# Mutating a minibinder against a LUD domain-containing protein

The target is a LUD domain-containing protein from Bacillota, or possibly one domain of it: MDINTKAIIGKRIDKTMKNLEKNNMQVHYVETKAQIPEKVCELLKDGDTVGVGGAMTLFESGVIDLLRSGRYKFLDRYEEGLTGEQINRIFIDSFSADAYISSANAITENGELYNVDGNSNRVAAICFGPKSVIIIAGYNKLVKDLNEAIIRVKTIAAPANATRLSCQTYCKEKGECMSFNSHPGEMESGCSGPARICCNYVVSAYQRHKDRIKVILVGEELGY

The starting binder has 93 residues: GYQERVFQAMRASVNFANWVSWFIVNNPHGPEDQKILEVAKELRDAIYDRDLDRILEALEELERRLEKLDDDSEDFERVKEELEEALEKMRAL

In silico complex, binder last:
């Protein structure tokens, strides 16, 4: 990365870290994705029951491989051969996990997490249940404020996720939410129907449980 | 105002396009399937371009092609309801 661009990204990361801490989240920074598994190990205990929310970040960072290493009781929703019913059981059991690991669709410089889900097991577990939540996010997830977070989801995160899930949606076909140009700041003004994946919208702001949410910001791009 | 009515008509058209595409993928009927999906793609292109005449033409083409399907399921009835909503809003512009 160009050193001048890195300096500016670093200033945005520093601002975001301070504001996340003001919201009672524990914050960590690592320069590269290779450093993520070691940082995660520091935040877990051997034998912890660990659930995960769906995020490409967890594959790109090596966290899935770490969780499969045998040190933890991994509730592995990605195991081959699982039925839909078995996967749903894993989602339910994850609410009792010692730790839940995922990413965020956006993180605002005001120290807020923004997440939008279809099935919504991920946003629900971030909100309640697991004793500890670890959020891993590349700097590509940083946005100025909630308005920009909504735009990021409508133009990047939701269309990319619709593509990964093979949803028969306008946003998969066109690369953006249909409401983006007309209603860029309206959170829920999207499509309807069985293929819609933007069903629950959660802003995690000030946290009453200090350090329950732990954020690892990464100096590289991760996920979408 | 007019711009909000345009948005709501386009939203109804997107909802229909998504419904019919989902329906065809999950309920194959034969040779018409590909043609229906191609017109649904044209419908999304017309919406992206904000071309109201092309949107209406695509909706009417999908109406004609859906009439050829032999289906009495609740999902197909819902697809037809979504089409009717889109046509009504587009024609009111």
């Amino acid at each position: 990365m160009d050193i001048n661009t890195k300096a500016i990204i670093g200033k945005r990361i520093d601002k975001t870290m301070k504001n996340l801490e003001k919201n009672n989240m524990q914050v960590h920074y690592v320069e590269t994705k290779a450093q993520i598994p070691e940082k995660v190990c520091e935040l877990l205990k051997d034998g912890d029951t660990v659930g995960v929310g769906g995020a490409m970040t967890l594959f790109e960072s090596g966290v899935i491989d770490l969780l499969r290493s045998g040190r933890y009781k991994f509730l592995d929703r990605y195991e081959e051969g699982l039925t839909g019913e078995q996967i749903n059981r894993i989602f339910i059991d994850s609410f009792s996990a010692d730790a839940y690991i995922s990413s965020a669709n956006a993180i605002t410089e005001n120290g807020e997490l923004y997440n939008v889900d279809g099935n919504s097991n991920r946003v629900a577990a971030i909100c309640f249940g697991p004793k500890s939540v670890i959020i891993i996010a590349g700097y590509n997830k940083l946005v100025k404020d909630l308005n920009e977070a909504i735009i990021r989801v409508k133009t990047i995160a939701a269309p990319a996720n619709a593509t990964r899930l093979s949803c028969q949606t306008y946003c998969k076909e066109k690369g953006e939410c249909m409401s983006f140009n007309s209603h860029p700041g309206e959170m829920e003004s999207g499509c309807s129907g069985p293929a819609r994946i933007c069903c629950n919208y959660v802003v995690s702001a000030y946290q009453r449980h200090k350090d329950r949410i732990k954020v690892i910001l990464v100096g590289e791009e991760l996920g979408y | 105002g007019y711009q909000e009515r345009v948005f709501q008509a386009m939203r109804a058209s997107v909802n229909f396009a998504n419904w019919v595409s989902w329906f065809i993928v999950n309920n194959p009927h034969g040779p018409e399937d590909q043609k229906i999906l191609e017109v649904a793609k044209e419908l999304r292109d017309a919406i992206y371009d904000r071309d109201l005449d092309r949107i209406l033409e695509a909706l009417e083409e999908l109406e004609r092609r859906l009439e050829k399907l032999d289906d009495d399921s609740e999902d197909f009835e819902r697809v037809k309801e979504e089409l009717e909503e889109a046509l009504e809003k587009m024609r009111a512009l």

The site lies between target residues Gln168 and Arg196, and all residues numbered in that range are the target's. The binder's first helix runs past His183, Met178, Tyr170 and the loop bearing Ser192 and Pro194. Its second helix meets Tyr170, Glu173 and Lys174 on a target helix. Binding has not been measured; all structures and outcomes here come from a structure prediction model. Each design is compared with the reference, the best binder so far.

Design 1. The binder receives aspartate in place of Asn18, which rests against target Thr169 and hydrogen-bonds to the Tyr170 backbone. The mutation is predicted to be helpful and enters the reference. Asp18 keeps both contacts, although binder Phe7 loses Ser182 and binder Trp19 loses Gly193. A carboxylate of nearly the same shape may accept the backbone hydrogen bond more readily.

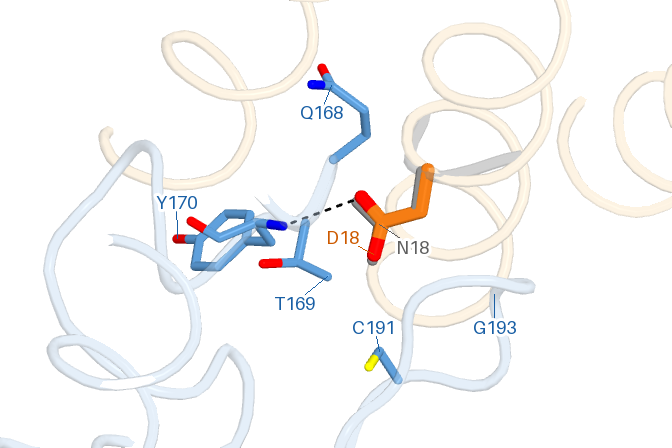
Aspartate (new, orange) in place of Asn18 (old, gray), with target residues including Thr169 and Tyr170 in blue. Each close-up shows one of several predicted models, with close polar atoms joined by dashes; some don't hold up in repeat predictions, and the text doesn't count them.

Design 2. This design has methionine in place of Phe7, histidine in place of Asn15, aspartate in place of Ser21 and proline in place of Lys41. Phe7 touches target Met178, Ser179 and His183, Asn15 hydrogen-bonds to the Ser192 backbone, Ser21 meets Gln168, and Lys41 forms a salt bridge with Glu173. The set is predicted to be very damaging. The binder cannot be placed reliably. Proline may disrupt the second helix, but no single mutation can be blamed.

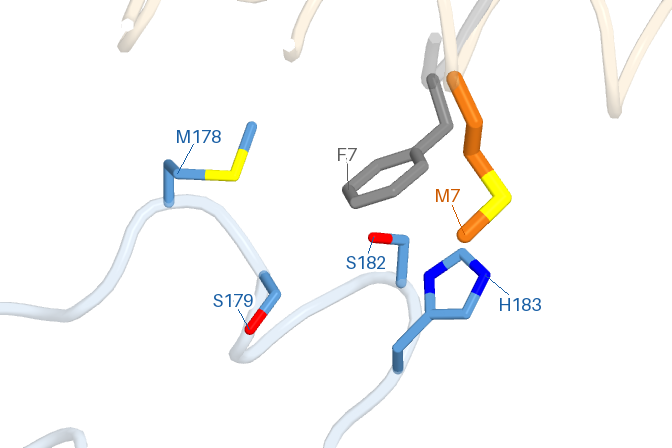
Methionine in place of Phe7, overlaid on the reference pose near target Met178 and His183.

Design 3. Here the binder carries threonine in place of Glu4, leucine in place of Trp19, and asparagine in place of both Trp22 and Arg44. Glu4 hydrogen-bonds to target His183, both tryptophans lie against Pro194, and Arg44 contacts Tyr170 and Glu173. Together the mutations are predicted to be severely harmful. No dependable arrangement emerges, perhaps because the smaller side chains withdraw support from several places at once.

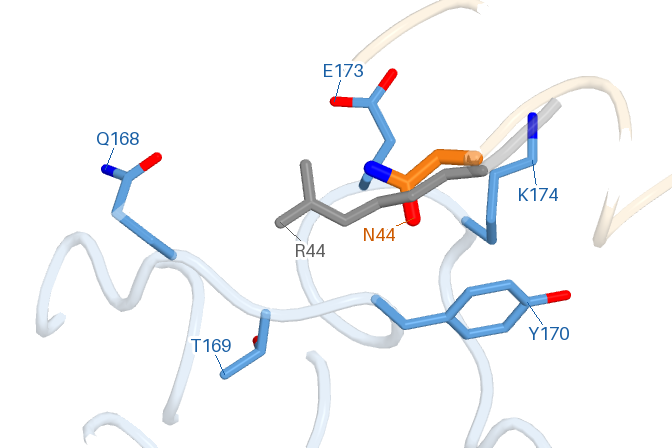
Asparagine in place of Arg44, overlaid on the reference pose near target Tyr170 and Glu173.

Design 4. The mutations are tyrosine in place of Glu4, leucine in place of Arg11, arginine in place of Ser21 and proline in place of Arg44. Arg11 leans on target Met178 and hydrogen-bonds to Ser192 and the Gly190 backbone, close to the similarly charged Arg196. The others contact His183, Gln168, Tyr170 and Glu173. This combination is predicted to be highly damaging, and the binder's position becomes uncertain. Lost hydrogen bonds and a proline within a helix are plausible causes that cannot be separated.

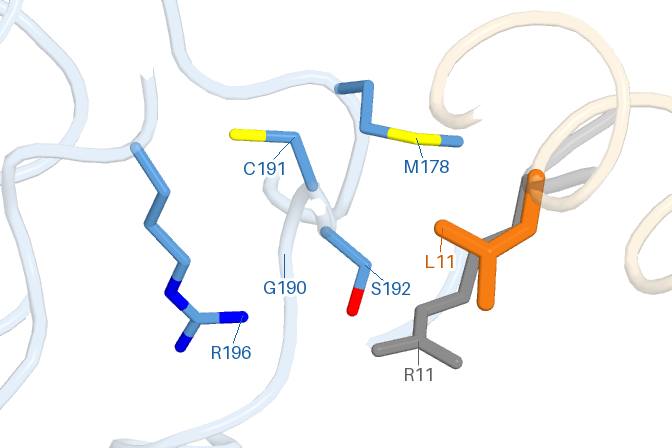
Leucine in place of Arg11, with target Met178, Gly190, Ser192 and Arg196.

Design 5. Leucine in place of Phe7 alters the side chain lying on target Met178, Ser179 and His183. It is predicted to be harmful. Leu7 rests only on Ser182, and binder Arg11 loses its hydrogen bond to Ser192. A branched side chain probably covers this patch less well than a flat ring.

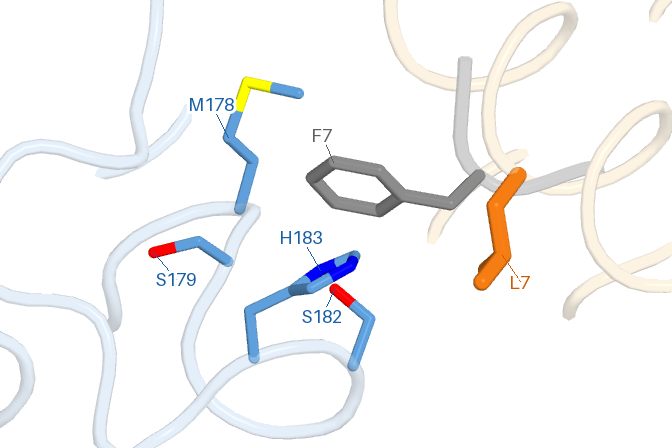
Leucine in place of Phe7, with target Met178, Ser179, Ser182 and His183.

Design 6. The first helix takes lysine in place of Met10, which only grazes target Met178. The mutation is predicted to be very harmful. With no trustworthy placement, contacts cannot explain why, though a charge may be costly in partly buried, nonpolar surroundings.

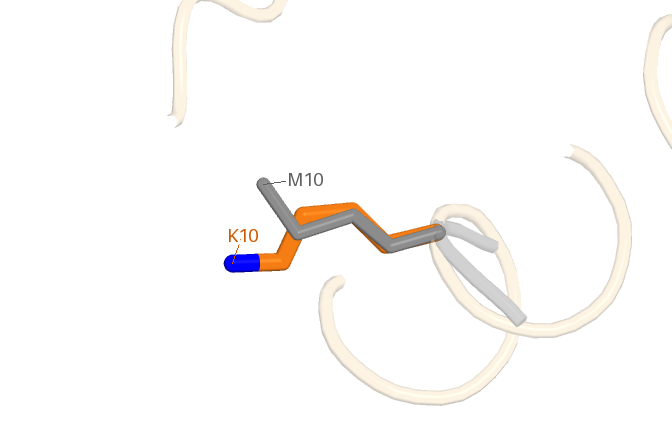
Lysine in place of Met10, overlaid on the reference pose, with no target residue near enough to draw.

Design 7. Tyrosine in place of Arg11 changes the residue that links target Met178, Gly190 and Ser192. The exchange is predicted to be severely damaging. Tyr11 still touches Met178, but reaches Ser179 and hydrogen-bonds to Ser182 and His183. Binder Phe7 loses Met178 and Ser179, and binder Lys41 no longer nestles against Glu173. The tyrosine appears to abandon the Gly190 loop and intrude on Phe7's patch.

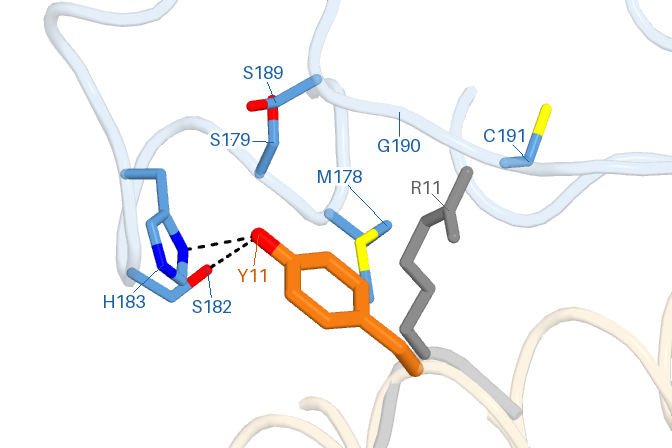
Tyrosine in place of Arg11, with target Met178, Ser182, His183 and Gly190.

Design 8. Tryptophan in place of Phe7 enlarges the ring facing target Met178, Ser179 and His183. This is predicted to be harmless, with no clear gain, so the reference keeps phenylalanine. Trp7 touches the same residues, suggesting that either aromatic face covers the patch adequately.

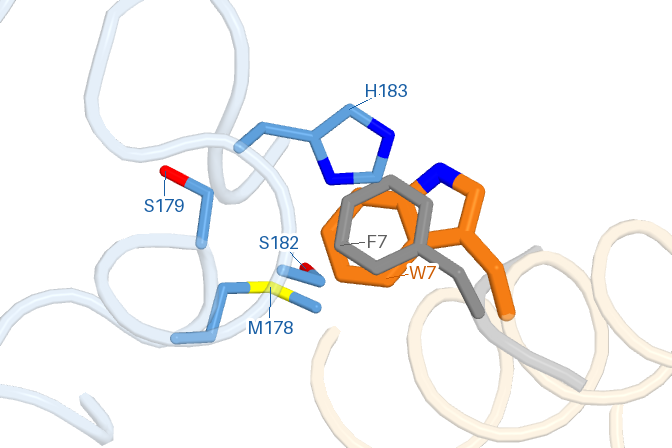
Tryptophan in place of Phe7, beside target Met178, Ser179 and His183.

Design 9. Serine in place of Phe7 presents a small polar group to those same target residues. The mutation is predicted to be damaging. Ser7 merely brushes Ser182 and His183. Taken with leucine and tryptophan, this points to a preference for a broad aromatic side chain.

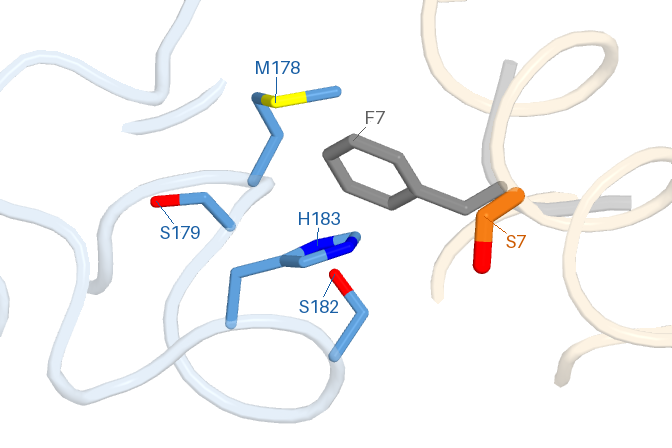
Serine in place of Phe7, with target Met178, Ser182 and His183.

Design 10. Glutamine in place of Asp18 lengthens the side chain that meets target Thr169 and the Tyr170 backbone. It is predicted to be highly harmful. Gln18 keeps those contacts, touches Cys191 and adds a hydrogen bond to Ser192, while binder Arg44 gains a salt bridge with Glu173. However, binder Arg11 loses its Ser192 hydrogen bond and binder Val25 leaves Gln168. The extra length may unsettle neighboring interactions, so added contacts need not mean a better design.

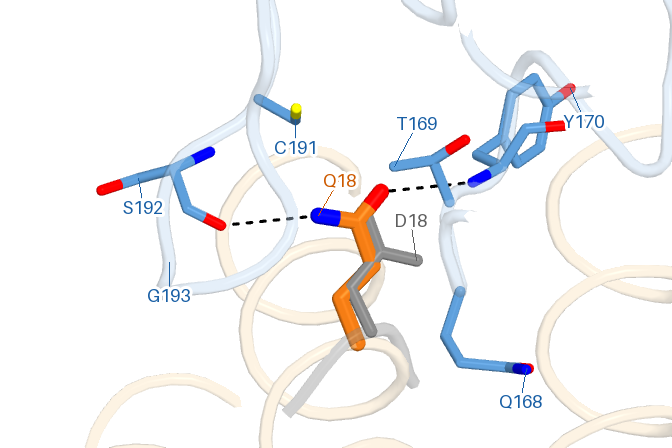
Glutamine in place of Asp18, with target Thr169, Tyr170, Cys191 and Ser192.

Design 11. Leucine in place of Asp18 puts a hydrocarbon where the carboxylate meets target Thr169 and Tyr170. The change is predicted to be very damaging, and no convincing complex results. Leucine's side chain cannot hydrogen-bond, and the variants together suggest that this position needs a short acceptor.

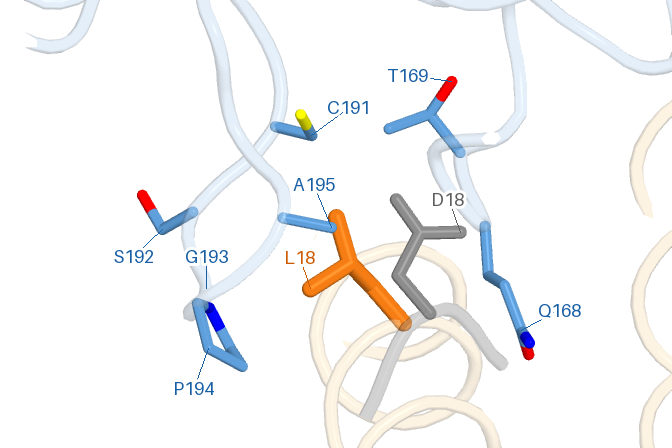
Leucine in place of Asp18, with target Thr169, Cys191 and Ser192.

Design 12. This design combines alanine in place of Arg11, histidine in place of both Asp18 and Asp45, and glutamate in place of Trp19. Arg11 hydrogen-bonds to target Gly190 and Ser192, and Asp18 to Tyr170. Trp19 covers Pro194, and Asp45 forms a salt bridge with Lys174 while lying near the acidic Glu173. The group is predicted to be severely harmful. The binder's placement is unresolved, possibly because several polar anchors change together.

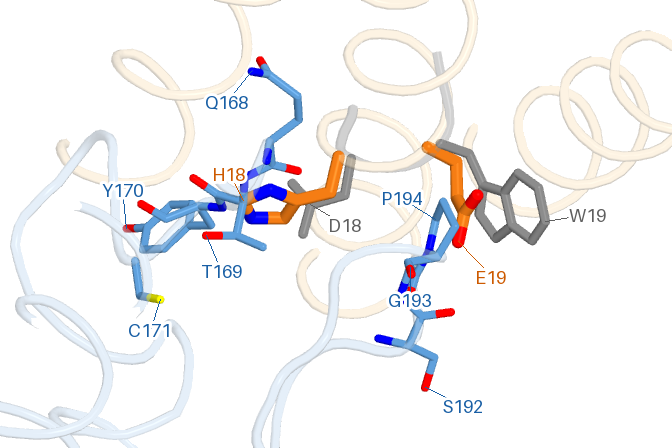
Histidine in place of Asp18 and glutamate in place of Trp19, overlaid on the reference pose near target Tyr170 and Pro194.

Design 13. The second helix takes isoleucine in place of Tyr48, which lies against target Lys174. This mutation is predicted to be highly damaging. Ile48 still touches Lys174, so the contacts offer no explanation. A ring may cover the lysine's hydrocarbon stem better than a shorter, branched side chain.

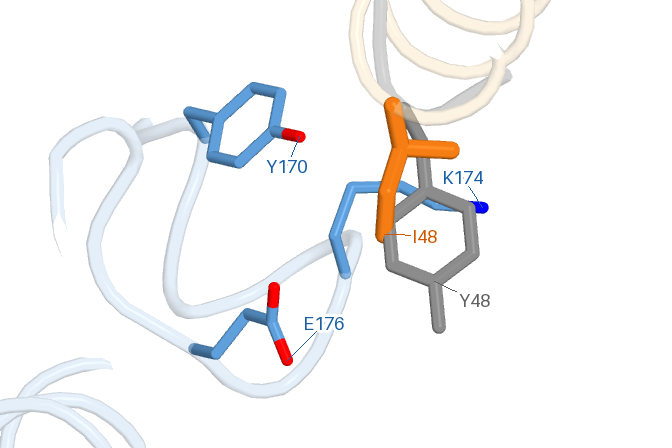
Isoleucine in place of Tyr48, with target Tyr170, Lys174 and Glu176.

Design 14. Phenylalanine in place of Tyr48 removes the hydroxyl from the ring beside target Lys174. The change is predicted to be advantageous and joins Asp18 in the reference. Phe48 has the same partner, so contacts again leave the reason open. Perhaps the ring provides the useful packing, while the hydroxyl sheds water without compensation.

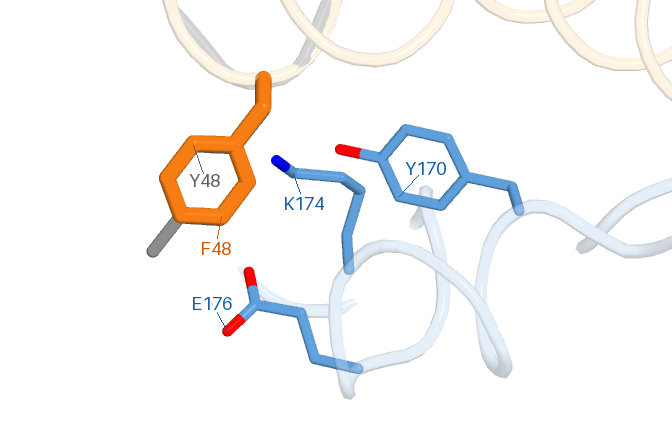
Phenylalanine in place of Tyr48, with target Tyr170, Lys174 and Glu176.

Design 15. The binder receives tyrosine in place of both Phe7 and Arg44, leucine in place of Met10 and isoleucine in place of Met90. In the current reference, Phe7 touches target Met178, Ser179, Ser182 and His183, Met10 skims Met178, and Arg44 meets Tyr170 and Glu173. Met90, on the fourth helix, has no lasting target contact. The combination is predicted to be helpful and becomes the reference. Tyr44 keeps the arginine's partners and adds Thr169 and Lys174, while contacts at the other mutated positions are unchanged. Binder Glu4 regains a hydrogen bond to His183, Trp22 reaches Gln168, and Asp45 is no longer close to Glu173. Broader packing by Tyr44 may contribute, but no design isolates it.

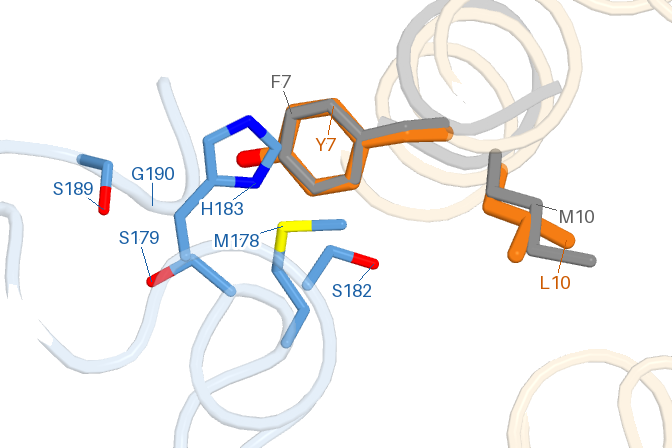
Tyrosine in place of Phe7 and leucine in place of Met10, with target Met178, Ser182 and His183.

Design 15 is the best overall and is predicted to be far better than the starting binder. It carries Tyr7, Leu10, Asp18, Tyr44, Phe48 and Ile90: GYQERVYQALRASVNFADWVSWFIVNNPHGPEDQKILEVAKELYDAIFDRDLDRILEALEELERRLEKLDDDSEDFERVKEELEEALEKIRAL

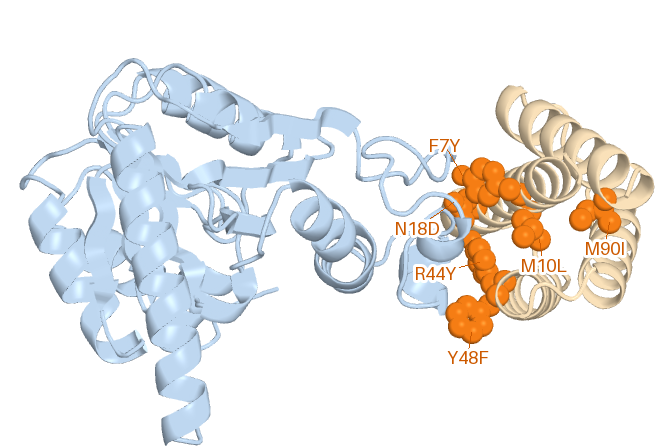
The final complex, with the target pale blue, the binder pale orange and the mutated side chains as orange spheres.

On the binder's first helix, the predictions favor an aromatic residue at position 7 against target Met178 and His183, arginine at 11 to hydrogen-bond with Gly190 and Ser192, and a short acceptor, preferably aspartate, at 18 for the Tyr170 backbone. Position 10 appears best kept nonpolar. On the second helix they favor phenylalanine at 48 against target Lys174. The best design also has Trp19 and Trp22 on Pro194, Tyr44 across the target helix and Asp45 paired with Lys174, although these positions vary only in combinations. The predictions argue against leucine or serine at 7, lysine at 10, tyrosine at 11, longer or nonpolar residues at 18, isoleucine at 48 and, less certainly, proline in the second helix.